# A nanobody against a Haladaptatus ester cyclase

The surface this nanobody covers has three parts: the target's N-terminal loop, the charged face of the helix that follows, and the edge of a nearby strand. The target is an ester cyclase from an unclassified Haladaptatus, possibly one domain of the full protein.

Target sequence: MAVPASENERILTRIATEVWSEGKMDVLKEVMADDVGGQLPGVGDLHTREDYERAVEAYRTAFPDFTVDFQELIPADDVVTMRYTVRGTHDGEMMGIAPTGNKAEMQGSTILRFKDGKVVEEWNYGDMSGLLQQLGAM

Starting nanobody: QVQLAESGGGLVQPGGSLRLSCSASGGSNPILVAGWYRQAPGKQRELVASIRIFTRRGTNYADSVKGRFTISRDNVEKRVYLEMNNLKPEDTAVYYCNADDYEGDYWGQGTQVTVSS

All structures and outcomes here are computed predictions, untested by experiment. Residues are numbered sequentially along each chain, without an antibody numbering scheme. Each round mutates the baseline, the best design so far, which at first is the starting nanobody. CDR1, CDR2 and CDR3 are its binding loops.

## The binding loops across the site

Do T55F in CDR2 and D100R in CDR3 weaken or strengthen binding? They weaken it greatly in the prediction, which finds no reliable pose. In the baseline, binder T55 hydrogen-bonds to the backbone of target L73, and binder D100 forms a salt bridge with target R10. Phenylalanine lacks the hydroxyl, and arginine brings positive charge toward positive charge. Either could be responsible.

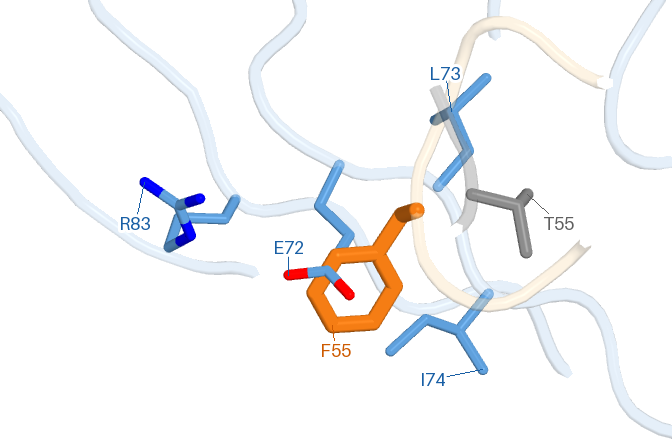
T55F, laid onto the earlier design's pose near target E72, L73, I74 and R83, with the old side chain gray, the new one orange and target residues blue. The close-ups each come from a single predicted structure, whose polar contacts are dashed; the description keeps to bonds found in a majority of the models.

Would P30Q in CDR1 with R52W in CDR2 bind any differently? Yes, far more weakly in the model, with no trustworthy placement. Binder P30 rests against target T13 and F70, while binder R52 pairs with target E9 and hydrogen-bonds to the backbone of target P4. Glutamine may loosen the loop, or tryptophan may be too bulky.

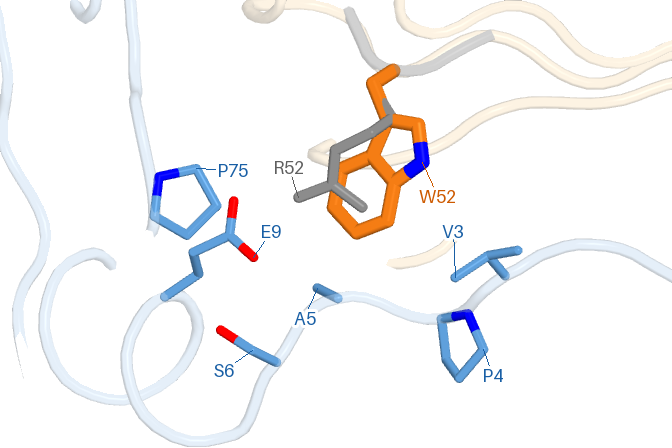
R52W beside target V3, P4, A5, S6, E9 and P75.

What happens when the binder carries V33F in CDR1 and F54S in CDR2? Predicted binding deteriorates sharply, and the pose becomes uncertain. Binder V33 lies against target P4 and A5, where a ring might not fit. Binder F54 covers target F70, E72 and L73, a surface serine is too small to span. The two effects cannot be separated.

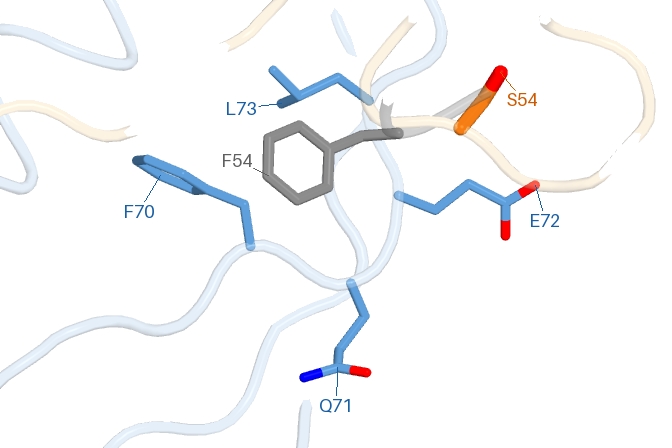
F54S beside target F70, Q71, E72 and L73.

Is it true that R56P in CDR2 and D100E in CDR3 leave binding unaffected? No, it is predicted to rise, and the pair enters the baseline. Binder R56 sat near the like charge of target R83; proline removes that charge and rests against target E72. The longer binder E100 keeps the salt bridge to target R10, lies against target P4 and R10, and hydrogen-bonds to the backbone of target A5. Target T13 also gains contact with binder L32 and loses it with binder Y102. Less repulsion and longer reach could both help.

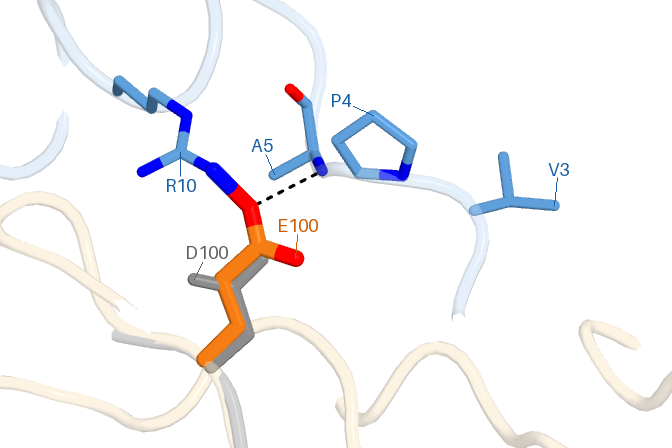
D100E beside target V3, P4, A5 and R10.

Is the CDR1 variant L32G a better binder than the baseline? No, it is predicted to be far worse, with no dependable pose. Binder L32 nestles among target A5, R10 and T13, where the N-terminal loop meets the helix. Glycine probably leaves a gap there and may make CDR1 floppier.

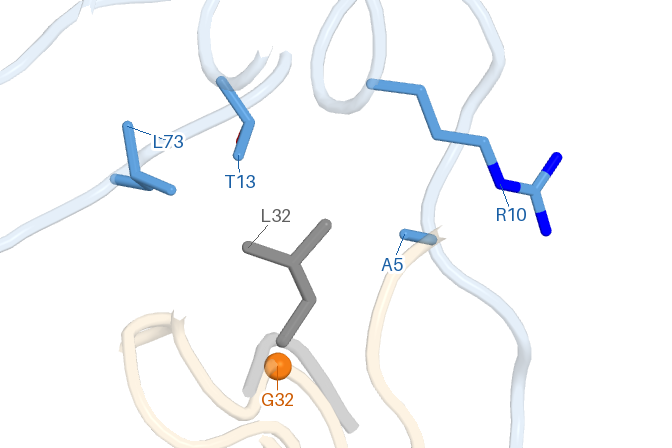
L32G beside target A5, R10, T13 and L73.

## The strand edge and the helix face

Do F54I in CDR2 and G104D in CDR3 weaken or strengthen binding? Modelled binding weakens greatly, and no convincing complex emerges. Isoleucine is hydrophobic but lacks the flat ring that binder F54 lays across target F70, E72 and L73. Binder G104 only grazes target R10, and although aspartate suits that charge, it could strain the loop. Either mutation may be the cause.

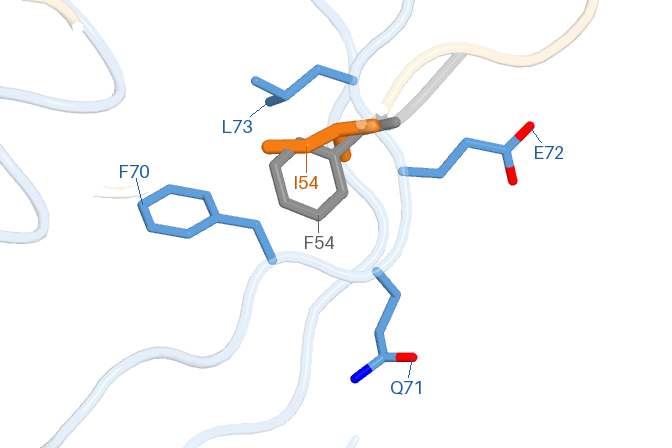
F54I beside target F70, Q71, E72 and L73.

Would P56V in CDR2 bind any differently from the baseline? No, essentially no differently in the prediction, so proline stays. Valine merely brushes target E72, and binder T55 loses its hydrogen bond to the backbone of target L73. Neither contact appears essential.

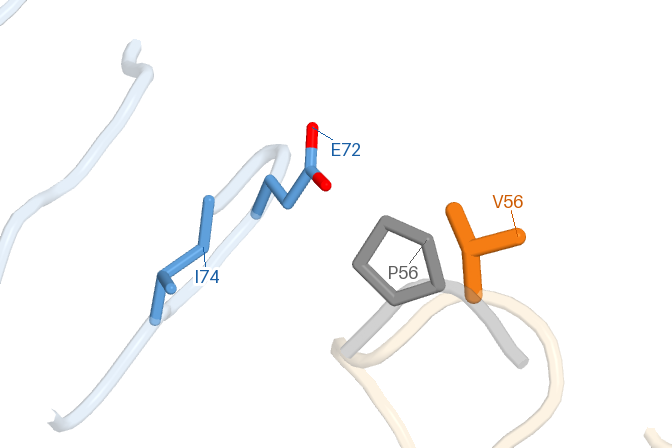
P56V beside target E72 and I74.

What happens when CDR3 carries Y102R? Binding is expected to deteriorate severely, and the model cannot settle on a pose. Binder Y102 lies along target R10, R14, T17 and E18, hydrogen-bonding to E18 and, through its own backbone, to R10. Arginine could in principle pair with target E18, but repulsion from target R10 and R14 plausibly outweighs that.

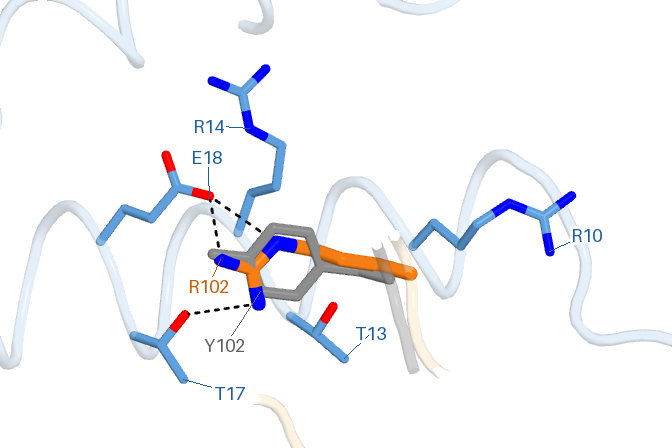
Y102R beside target R10, T13, R14, T17 and E18.

Is it true that E100R in CDR3 leaves binding unaffected? No, predicted binding drops steeply and the pose is no longer reliable. Binder E100 links the backbone of target A5 with the side chain of target R10. Arginine likely turns that salt bridge into repulsion, which could also account for the first round's result.

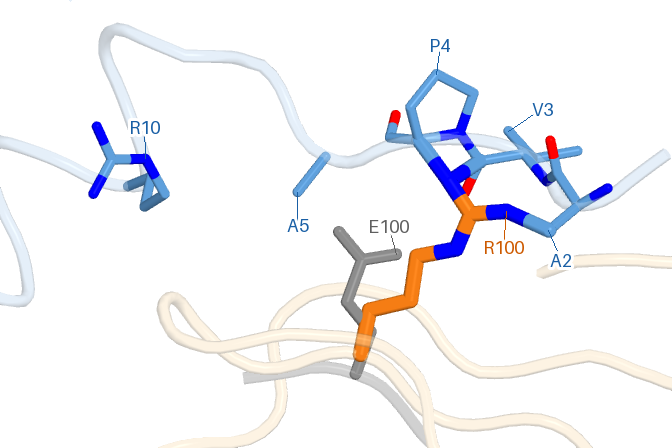
E100R beside target A2, V3, P4, A5 and R10.

Is the CDR2 variant T55V a better binder? No, it is predicted to be about equal, and the baseline keeps threonine. Valine has a similar shape but cannot hydrogen-bond to the backbone of target L73, and it only skims target E9, L73 and P75. Binder Y102 regains contact with target T13. At position 55, shape may matter more than the hydroxyl.

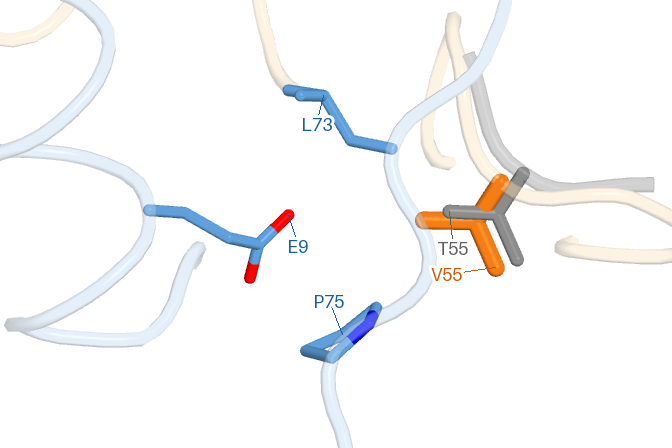
T55V beside target E9, L73 and P75.

Do P56K in CDR2 and Y102R in CDR3 weaken or strengthen binding? They weaken it greatly in the model, leaving no credible pose. Lysine replaces the proline resting on target E72 and restores positive charge where arginine once neared target R83. But Y102R, facing target R10 and R14, gives a similar loss alone, so lysine's own effect is unknown.

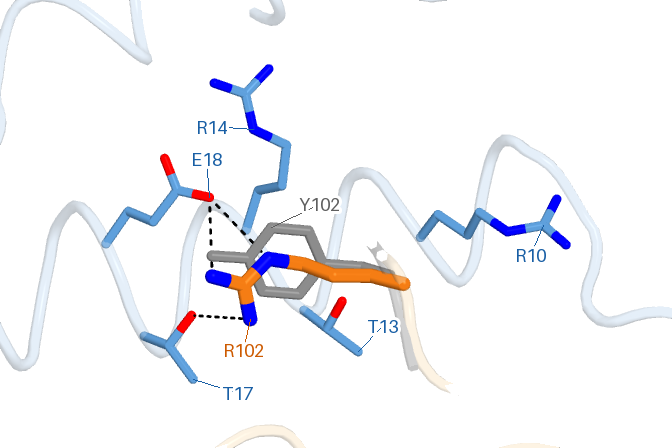
Y102R beside target R10, T13, R14, T17 and E18.

## CDR2 and CDR3, from the N-terminal loop to the strand

Would R52L in CDR2 with D101S in CDR3 bind any differently? No, computed binding is essentially unchanged, and the baseline stands. Leucine gives up the salt bridge to target E9 and makes only glancing contact with target V3. Binder S101 keeps the hydrogen bond to target R10, which uses the binder's backbone. Binder E100 loses its bond to the backbone of target A5, while binder Y102 gains contact with target T13. Both original charges seem dispensable, unless the mutations offset each other.

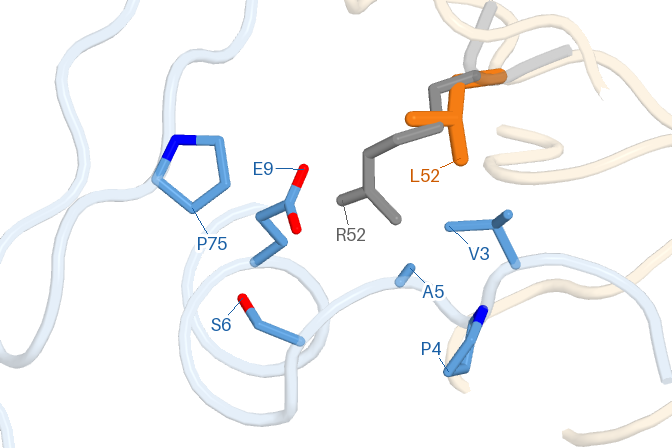
R52L beside target V3, P4, A5, S6, E9 and P75.

What happens when CDR2 carries F54V? Predicted binding deteriorates, so phenylalanine stays. Valine keeps the backbone-to-backbone hydrogen bond with target L73 and still touches target E72 and L73, but it no longer reaches target F70. Elsewhere, binder R52 gains a bond to the backbone of target V3, and binder Y102 leaves target T17. The ring's reach to target F70 probably matters, which also fits the serine and isoleucine rounds.

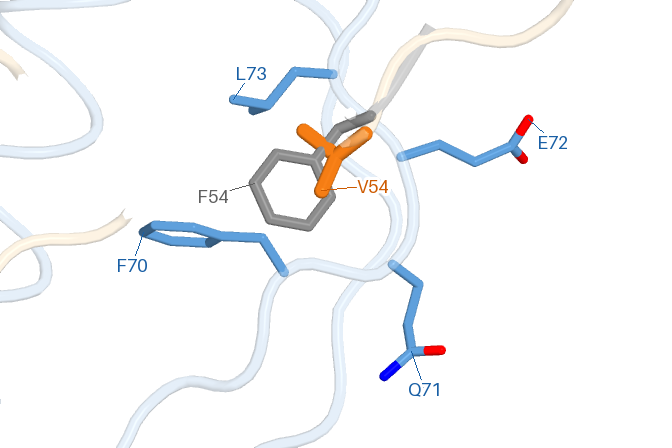
F54V beside target F70, Q71, E72 and L73.

Is it true that F54Y in CDR2 and Y102T in CDR3 leave binding unaffected? No, it is expected to rise, and both join the baseline. Binder Y54 preserves phenylalanine's contacts with target F70, E72 and L73. The smaller binder T102 sits against target R10, T13 and R14, giving up contact with target T17 and the hydrogen bonds to target R10 and E18. Binder N29 now bonds to target E18, and binder R52 to the backbone of target V3. A smaller residue at 102 may let CDR1 approach the helix, though neither mutation is tested alone.

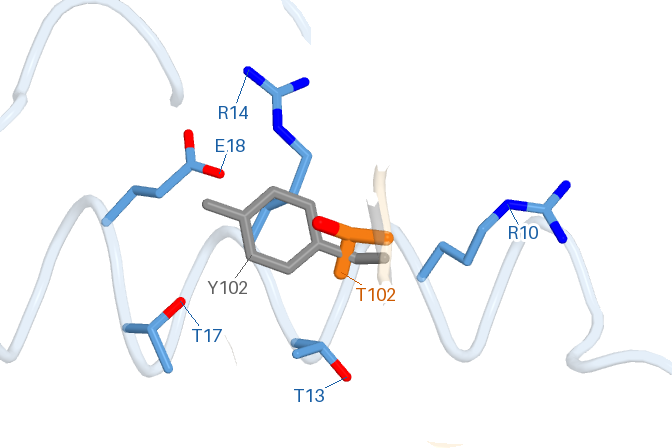
Y102T beside target R10, T13, R14, T17 and E18.

Is the CDR2 variant R52H a better binder? Yes, it is predicted to bind better and becomes the baseline. Histidine keeps arginine's packing and hydrogen bond at target V3, but drops the salt bridge to target E9 and the bond to the backbone of target P4. Binder Y37 replaces binder L47 against target M1, while binder V33 and S50 lose contact with target P4 and A2, respectively. These contacts do not explain the gain, though a compact polar ring may fit the N-terminal loop more easily.

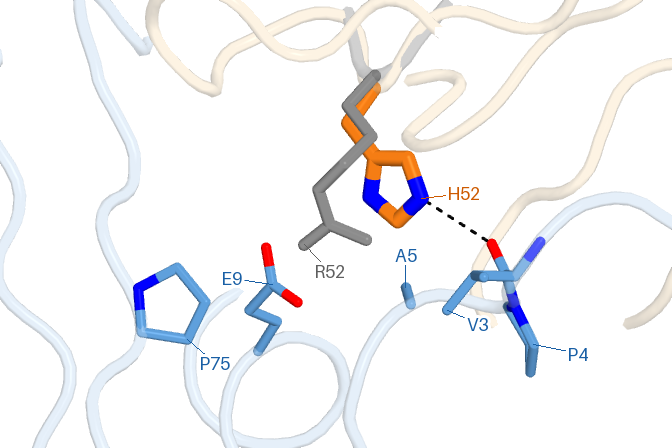
R52H beside target V3, P4, A5, E9 and P75.

## Along the helix and its neighbors

Do N29Q and L32W, both in CDR1, weaken or strengthen binding? They are predicted to weaken it greatly, with no reliable pose. Binder N29 hydrogen-bonds to target T17 and E18, and the longer glutamine may overshoot them. Tryptophan may overfill the space binder L32 occupies among target A5, R10 and T13. Either could explain the loss.

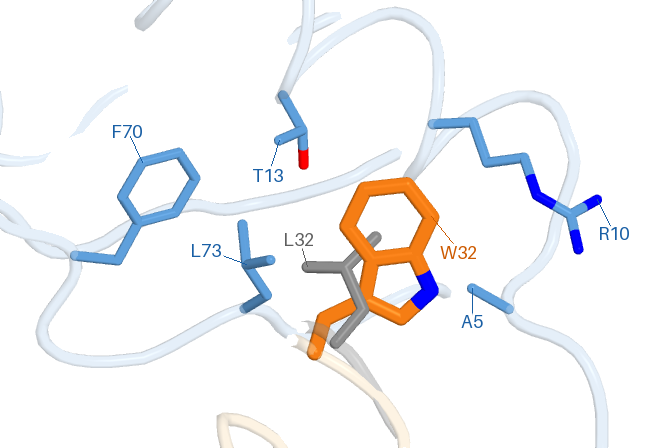
L32W beside target A5, R10, T13, F70 and L73.

Would L32F in CDR1 with T55N in CDR2 bind any differently? Yes, far more weakly in the model, and the placement is uncertain. Phenylalanine again puts a ring against target A5, R10 and T13, while asparagine changes the shape of the residue bonded to target L73. Crowding at binder position 32 would fit the tryptophan round too, but asparagine may contribute.

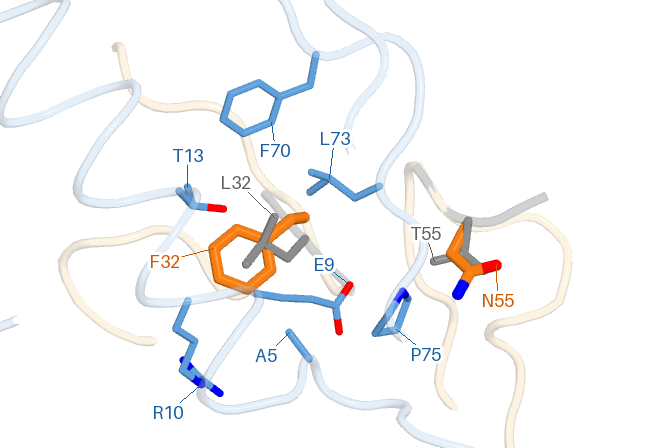
L32F and T55N beside target A5, E9, R10, T13, F70, L73 and P75.

What happens when CDR3 carries T102A? Predicted binding improves, and alanine enters the baseline. Binder A102 leaves target T13 but stays against target R10 and R14, and its backbone hydrogen-bonds to R10 again. Binder S28 gains a hydrogen bond to target E22, binder L47 returns to target M1, and binder P30 loses contact with target T17. A small, uncharged side chain plausibly lets the loop settle against the helix.

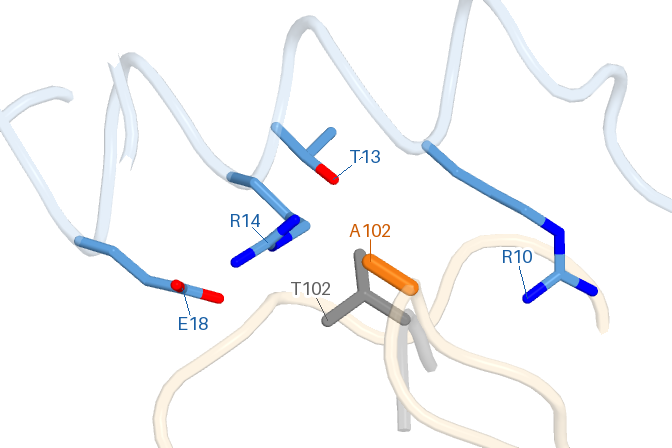
T102A beside target R10, T13, R14 and E18.

## What this target wants from a binder

The best design overall carries R52H, F54Y, R56P, D100E and Y102A. It is predicted to bind far better than the starting nanobody, with a confidently modelled interface.

Final nanobody: QVQLAESGGGLVQPGGSLRLSCSASGGSNPILVAGWYRQAPGKQRELVASIHIYTPRGTNYADSVKGRFTISRDNVEKRVYLEMNNLKPEDTAVYYCNAEDAEGDYWGQGTQVTVSS

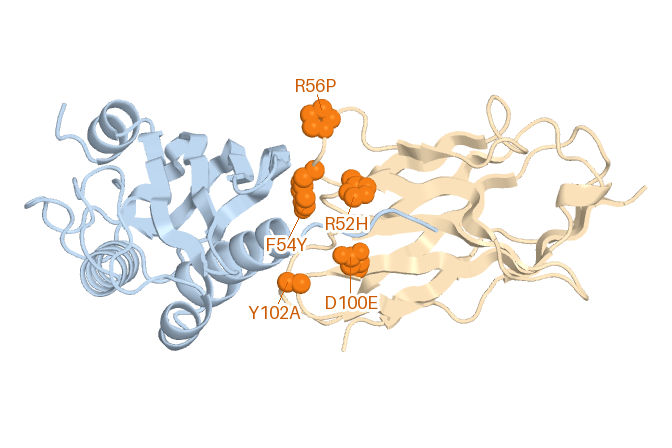
The whole final complex, with the target pale blue, the binder pale orange and side chains that differ from the start as orange spheres.

At the helix, the predictions favor an acidic residue at binder position 100 to pair with target R10, with glutamate also reaching the N-terminal loop. They favor a small, uncharged residue at binder position 102, against target R10 and R14. Binder S28 and N29 supply hydrogen bonds to target E22 and E18, and binder P30 rests on target T13 and F70, though none is tested alone.

At the strand, they favor an aromatic ring at binder position 54 that reaches target F70 while its backbone pairs with target L73. Binder position 55 accepts threonine or valine, and 56 accepts proline or valine. Around the N-terminal loop, they favor leucine at binder position 32 and histidine at 52, with no need for a salt bridge to target E9.

The clearest things to avoid, by these predictions, are arginine at binder positions 100 and 102, glycine at 32 and loss of the ring at 54. Aromatic residues at 32 also look risky, although that evidence comes only from paired mutations.